Nanobody mutations at the surface of an OmpR/PhoB-type domain

The target was an OmpR/PhoB-type domain-containing protein from Sphingobium sp.

Target sequence: MPLKVQRGRLMVMSEPWRTFWDGREIPLFGRMESRYLSLLLRFGEVGLGAFEMLLGEDTSARAVPVHMSRLRKALIGKPVKIENIHGWGYRLKMEDNP

Starting nanobody, numbered sequentially along the chain: QVQLVESGGGSVQAGGSLRLSCAASGSTSSIDAMAWFRQAPGKGREGVAVIFDGTIYFDAVKGRFTISQDNAKNTLYLQMNSLKPEDTAMYYCAALAEDTSGITDGFPLPKIYWGQGTQVTVSS

A model of the two together, with the target as the first chain:
């Protein structure tokens, strides 16, 4: 079944993997970035173990930060951040806080 | 909560085949991804294959193993062909899903659920 996840102005769908900001499609580097973003949209805060589970080779802490860097680059200029949580994991934060 | 029970392990000669099954029960509608991991004696647990709207295979099993799910997504399978002695391990089913015991600020929490494992032994 195709996945569709939305949080605020971001939406990710699968089959095929596509990502949208305010209904306008934005490119992501690859499918792993789409999967990672979908988890961040669904859960808000995601521990490293979930991201590591999805890696296609022996996992390392280095591989997850590379994918997060690619996600952050795709979101440049948008009022949203991916924040590191004290070596525990990552969270998605919309910058429209009061 | 999600419960996972593996079956289908056993002993085979090198070159043989086995099909593992993992029955999922509980809050299965919350599952985002399912996977097979394995652990050989004296080694760490390593990934074998993952399903998350598409498949991911680790290099050691590419071309030999196939991960699949049934239509209801309650059963995960691993078809293992051309087995080698190096494939000898305890095989674990894993699921990434909601942790129904801890909802914070209206957002579900993610959790990895693990089965008890099923042994695969491949003899020369």
């Amino acid at each position: 079944m195709p996945l569709k996840v939305q949080r605020g102005r971001l939406m990710v769908m699968s089959e095929p993997w596509r990502t949208f900001w305010d209904g306008r499609e934005i490119p992501l580097f690859g499918r792993m970035e789409s999967r990672y973003l979908s988890l961040l949209l669904r859960f808000g805060e995601v521990g490293l173990g979930a991201f590591e589970m999805l890696l296609g080779e022996d996992t390392s802490a280095r591989a997850v930060p590379v994918h997060m860097s690619r996600l952050r680059k795709a979101l440049i200029g948008k009022p949203v951040k991916i924040e590191n949580i004290h070596g525990w994991g990552y969270r998605l934060k919309m910058e429209d806080n009061p | 909560q999600v419960q996972l029970v593996e079956s289908g392990g056993g002993s085979v000669q090198a070159g043989g085949s086995l099909r593992l099954s993992c029955a999922a029960s509980g809050s299965t509608s919350s599952i985002d991804a399912m996977a097979w991991f394995r652990q050989a004696p004296g080694k760490g647990r390593e990934g074998v294959a993952v399903i998350f709207d598409g498949t991911i295979y680790f290099d050691a099993v590419k071309g030999r193993f196939t991960i699949s799910q049934d239509n209801a997504k309650n059963t995960l399978y691993l078809q293992m062909n051309s087995l080698k002695p190096e494939d000898t391990a305890m095989y674990y089913c894993a699921a990434l899903a909601e942790d129904t015991s801890g909802i914070t600020d209206g957002f579900p929490l993610p959790k990895i659920y693990w089965g008890q494992g099923t042994q695969v032994t491949v003899s020369s």

All structures and effects described here come from a prediction model, were not measured, and may not reflect real binding.

The first design combined the nanobody mutations F58→Y and L96→I. F58, in CDR2, had rested on the target's L55 and G56, and L96, in CDR3, on its L39, A50 and M53. As far as predicted binding went, the pair was highly detrimental. No reliable pose emerged, so neither the added hydroxyl nor the altered branching could be singled out.

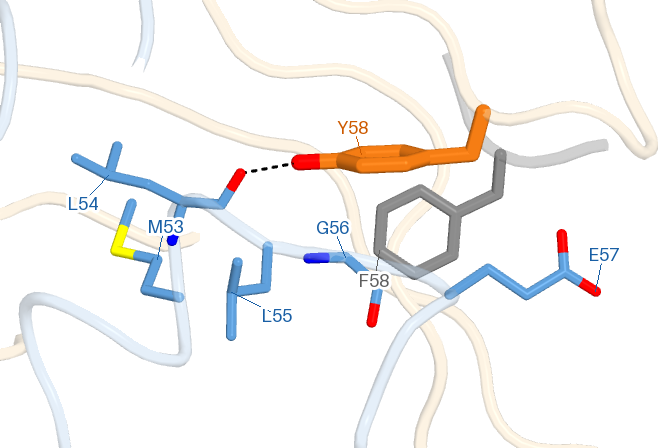
F58→Y near target L55 and G56, with the old side chain in gray, the new one in orange and target residues in blue. In every panel, a dashed line is a polar contact in that particular model; the text follows the consensus of the predictions, so the two can differ.

The next design, again made from the starting nanobody, carried D32→E and Y57→R. D32, in CDR1, had touched target L39, R42 and F43 and formed a salt bridge with R42, while Y57 had no stable contact. The expected outcome for engagement of the target was a loss. The pose was too uncertain to show why.

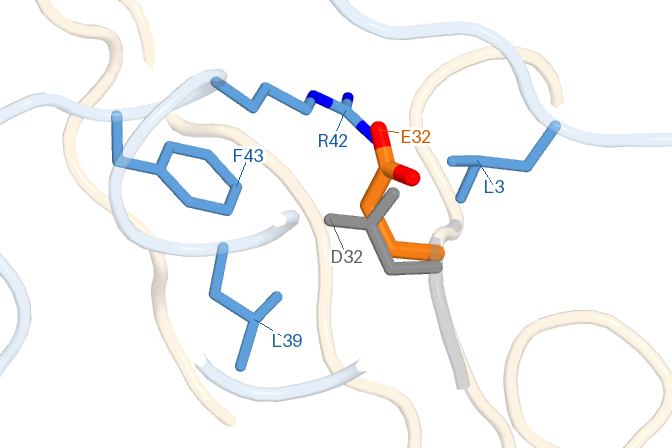
D32→E, laid onto the earlier pose, near target L39, R42 and F43.

D53→G in CDR2 was tested with P108→R in CDR3. D53 had lain against target S14 and W17, hydrogen bonding to both, but close to the like charge of E15. P108 had rested on target F43. Once these mutations were introduced, the nanobody became a tighter binder in the model, and this became the best design so far. G53 kept the backbone hydrogen bond to W17, R108 only grazed F43, and the nanobody's L109 gained contact with target W88. Relief of repulsion from E15 may have outweighed the hydrogen bonds lost here and nearby, although neither mutation was tested alone.

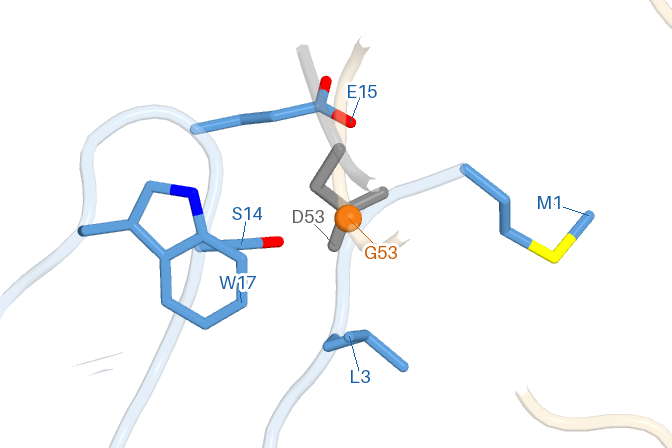
D53→G near target S14, E15 and W17.

On that background came F52→W and I112→L. F52, in CDR2, had nestled among target L3, W17, R35, L39 and L54, and I112, in CDR3, had covered target G49 and M53. The pair amounted to a large downgrade in predicted binding. W52 gained a backbone hydrogen bond to R35 but lost L3 and W17, and L112 lost G49. Both side chains remained hydrophobic, which suggested that shape mattered at one or both sites.

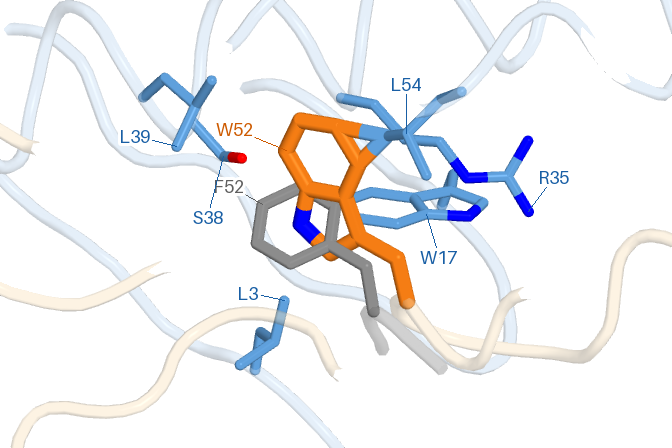
F52→W among target L3, W17, R35, L39 and L54.

Another design paired I56→L with P110→T. I56, in CDR2, had touched target R35, L54 and G56, and P110, in CDR3, target F43 and V46. For modelled binding, the change was strongly detrimental. L56 retained only R35 and T110 only F43, while the nanobody's E98 lost its salt bridge to target R42. The branching of isoleucine and the rigid ring of proline may each have fitted these surfaces better.

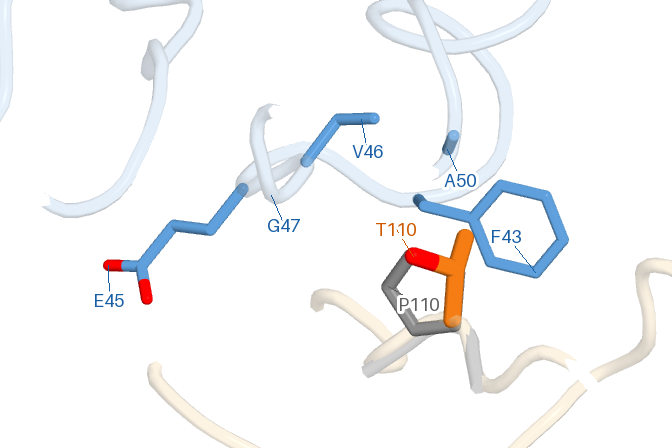
P110→T near target F43 and V46.

A33→L in CDR1 was combined with L109→R in CDR3. A33 had scarcely reached target M53, and L109 had lain against target E45 and W88. The predicted outcome was an improvement, and both mutations were carried forward. L33 now packed against M53, while R109 kept both neighbors and added a salt bridge to E45. Arginine plausibly suited a site offering an acid beside an aromatic ring, though the larger hydrophobic side chain at 33 could also have contributed.

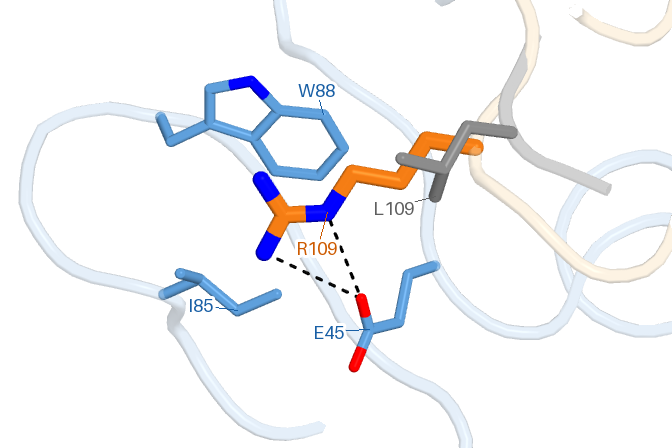
L109→R near target E45 and W88.

Two CDR2 mutations followed, G54→F and D59→Y. G54 had just brushed target E15, and D59 had sat near the like charges of target E57 and D58. With these in place, the nanobody was computed to be a far weaker binder. No dependable pose was found. A bulky ring may have crowded the loop or strained a backbone shape that glycine allowed.

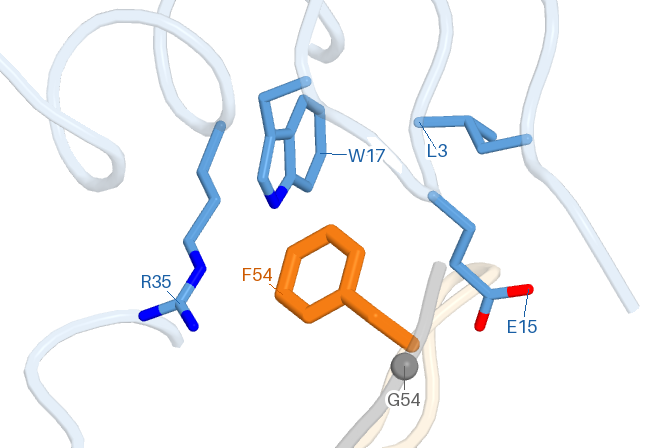
G54→F near target E15 and W17.

D32→Q was introduced with Y57→S. In the best design so far, D32 touched target R42 and F43 and paired with the charge of R42, while Y57 skimmed target G56 and E57. The result was a downgrade in expected binding. Q32 kept both neighbors but offered R42 a hydrogen bond in place of the salt bridge, and S57 made no lasting contact. The missing negative charge was a plausible cause.

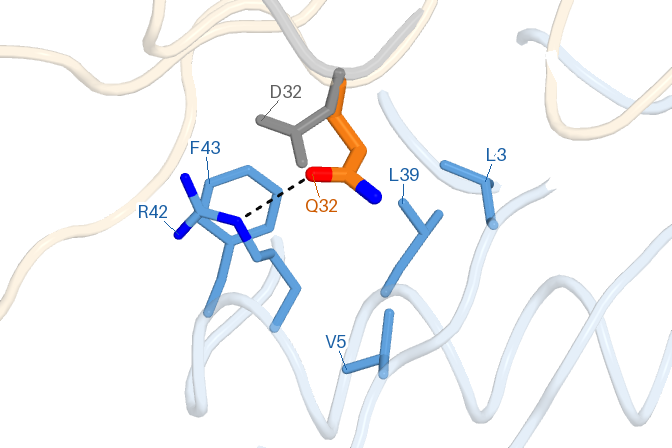
D32→Q near target R42 and F43.

The next design carried G53→N and R109→Y. G53 had hydrogen bonded to target W17 through the backbone, and R109 had engaged target E45 and W88. As far as binding the target went, the pair was predicted to be detrimental. N53 made hydrogen bonds to target S14 and the backbone of M1 and P2, but Y109 lost both the salt bridge and W88. The new polar contacts apparently did not make up for losses elsewhere.

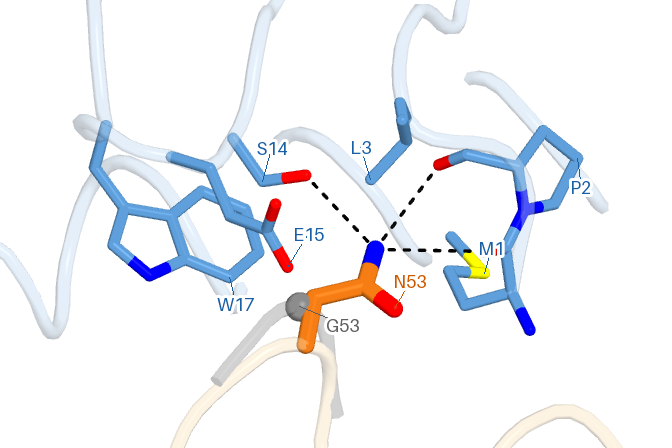
G53→N near target M1, P2, S14 and W17.

G53→D restored the original aspartate, this time alongside P110→E. G53 had supplied the backbone bond to target W17, and P110 the packing against target F43 and V46. The computed outcome for engagement was a heavy loss. The nanobody adopted a different pose, with D53 forming a salt bridge to target R42 and E110 lacking a stable partner. Acids at positions that had sat near target E15 and E45 may have disfavored the earlier arrangement.

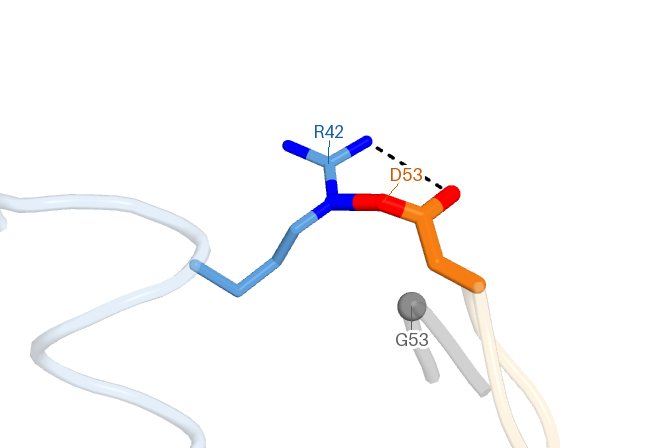
G53→D near target R42, with the old binder laid onto the new pose.

D32→E was tried again, now with F107→G in CDR3. D32 had held target R42 and F43, whereas F107 no longer had a consistent contact. Once these mutations were introduced, the nanobody became a tighter binder by prediction, and this was the new best design so far. E32 preserved the packing and the salt bridge, and G107 lightly touched F43. The contacts did not explain the gain. The earlier loss with E32 may therefore have come from Y57→R or from the different background.

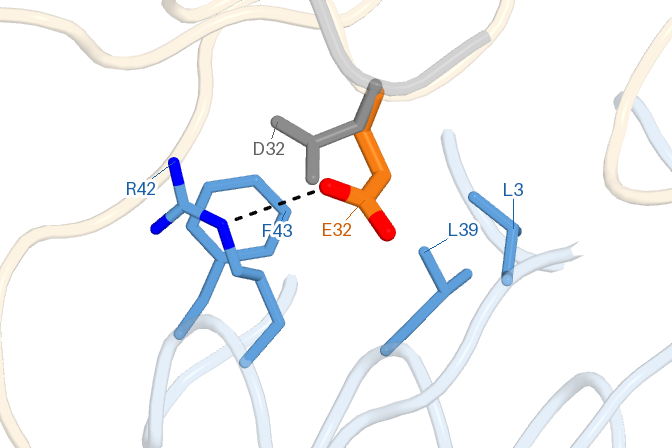
D32→E beside target R42 and F43.

P110→L and I112→Y were then made together in CDR3. P110 had rested on target F43 and V46, and I112 on target G49 and M53. This was a severe downgrade in modelled binding. No trustworthy pose remained, so crowding by the larger side chains was only a possibility.

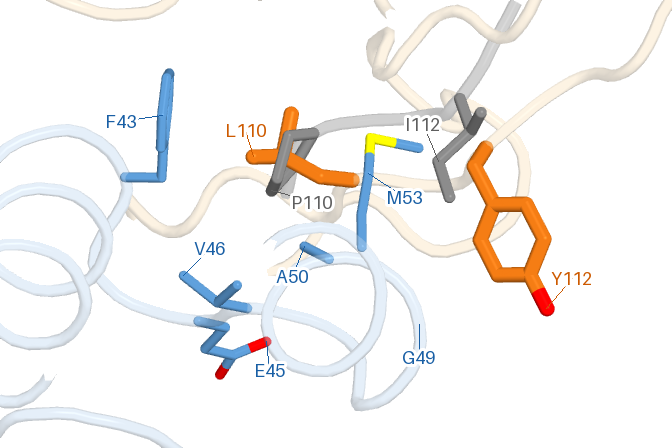
P110→L and I112→Y near target F43, V46, G49 and M53.

Another design combined E32→G and P110→G. E32 had paired with target R42 and touched F43, and P110 had covered target F43 and V46. For predicted binding, the combination was highly detrimental. G32 hardly reached F43, and G110 traded its packing for a backbone hydrogen bond with target E45. The nanobody's G53 also lost its bond to target W17. Removing the side chains probably cost both charge pairing and loop rigidity.

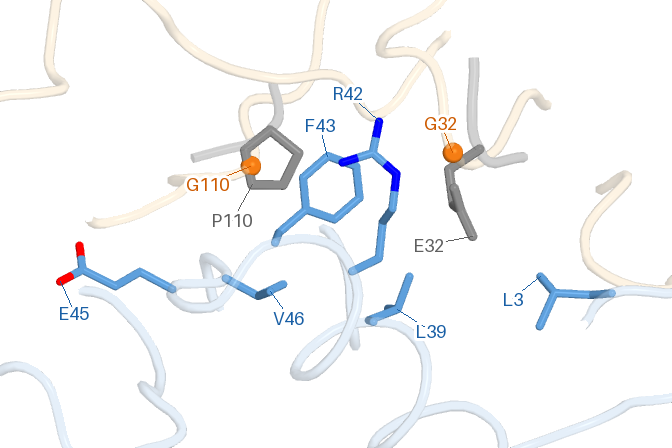
E32→G and P110→G near target R42, F43, E45 and V46.

G54→F was next paired with R109→K. G54 had grazed target E15, and R109 had lain against target W88 while forming its salt bridge with E45. The expected outcome was a large loss, with no credible pose. Both designs containing F54 behaved this way, casting suspicion on that residue and leaving open whether lysine could replace arginine.

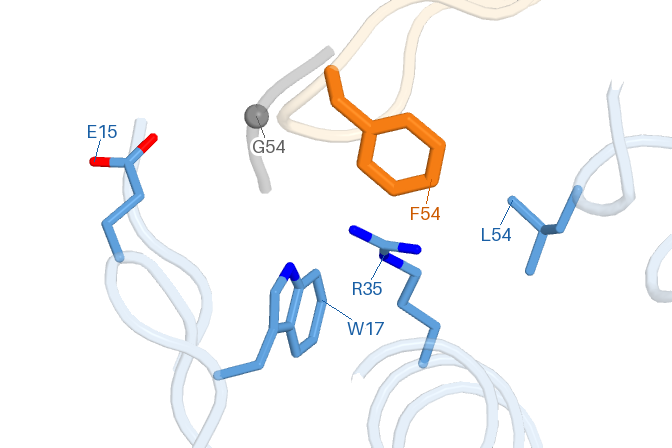
G54→F near target E15, W17 and R35.

F58→H was tested with R109→L. F58 had packed against target L55 and G56, and R109 against target E45 and W88. With these mutations, the nanobody was modelled as a weaker binder. H58 barely reached L55, and the neighboring I56 lost target L54 and G56. L109 only brushed target F43 and E45. A smaller, more polar ring and the loss of the salt bridge could both have played a part.

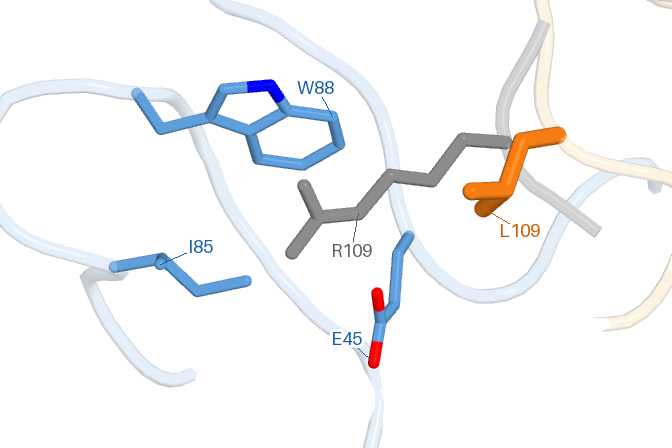
R109→L near target E45 and W88.

A35→L in CDR1 was combined with T104→K in CDR3. A35 had made slight contact with target M53, and T104 had no regular partner. The pair was a major downgrade in predicted binding. K104 likewise found no partner. L35 packed against M53, but the nanobody's L33 lost that contact, F52 lost target W17, and I56 lost target L54. The extra bulk seemed to displace existing packing.

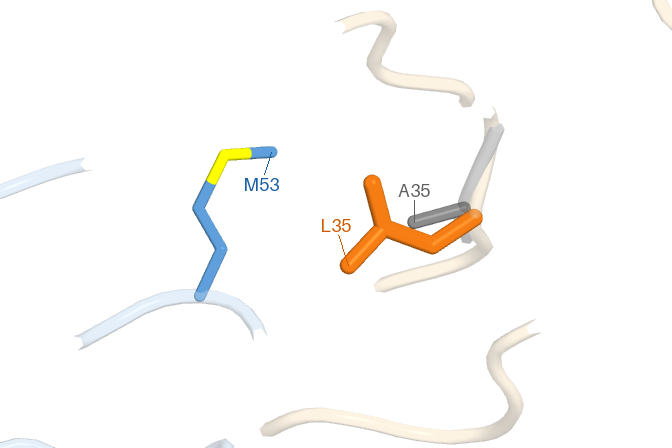
A35→L beside target M53.

The best design overall carried D32→E, A33→L, D53→G, F107→G, P108→R and L109→R. It had a confidently modelled interface and was predicted to bind far better than the starting nanobody.

Final sequence: QVQLVESGGGSVQAGGSLRLSCAASGSTSSIELMAWFRQAPGKGREGVAVIFGGTIYFDAVKGRFTISQDNAKNTLYLQMNSLKPEDTAMYYCAALAEDTSGITDGGRRPKIYWGQGTQVTVSS

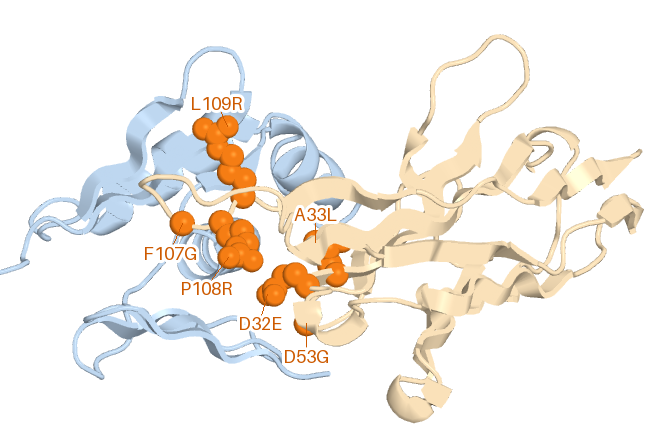
The final complex, with the target in pale blue, the nanobody in pale orange and side chains that differ from the start as orange spheres.

The predictions favored a binder that covered this target's hydrophobic surface closely and matched the charges around it. The nanobody's F52 fitted among target L3, W17, R35, L39 and L54, with I56 and F58 covering the stretch from target L54 to G56. Its L33, framework F37 and I112 met target M53, L96 met target A50, and P110 sat on target F43 and V46. Acids at binder positions 32 and 98 paired with target R42, D59 with target R62, and arginine at 109 with target E45 beside W88. Glycine was favored at binder positions 53 and 54, near target E15 and W17.

The predictions disfavored designs that replaced P110, removed the charge at 32 or 109, added bulk at 35 or 54, or reshaped the hydrophobic side chains at 52, 56, 58, 96 and 112. Because mutations always came in pairs, these preferences were inferences, best supported where several designs agreed.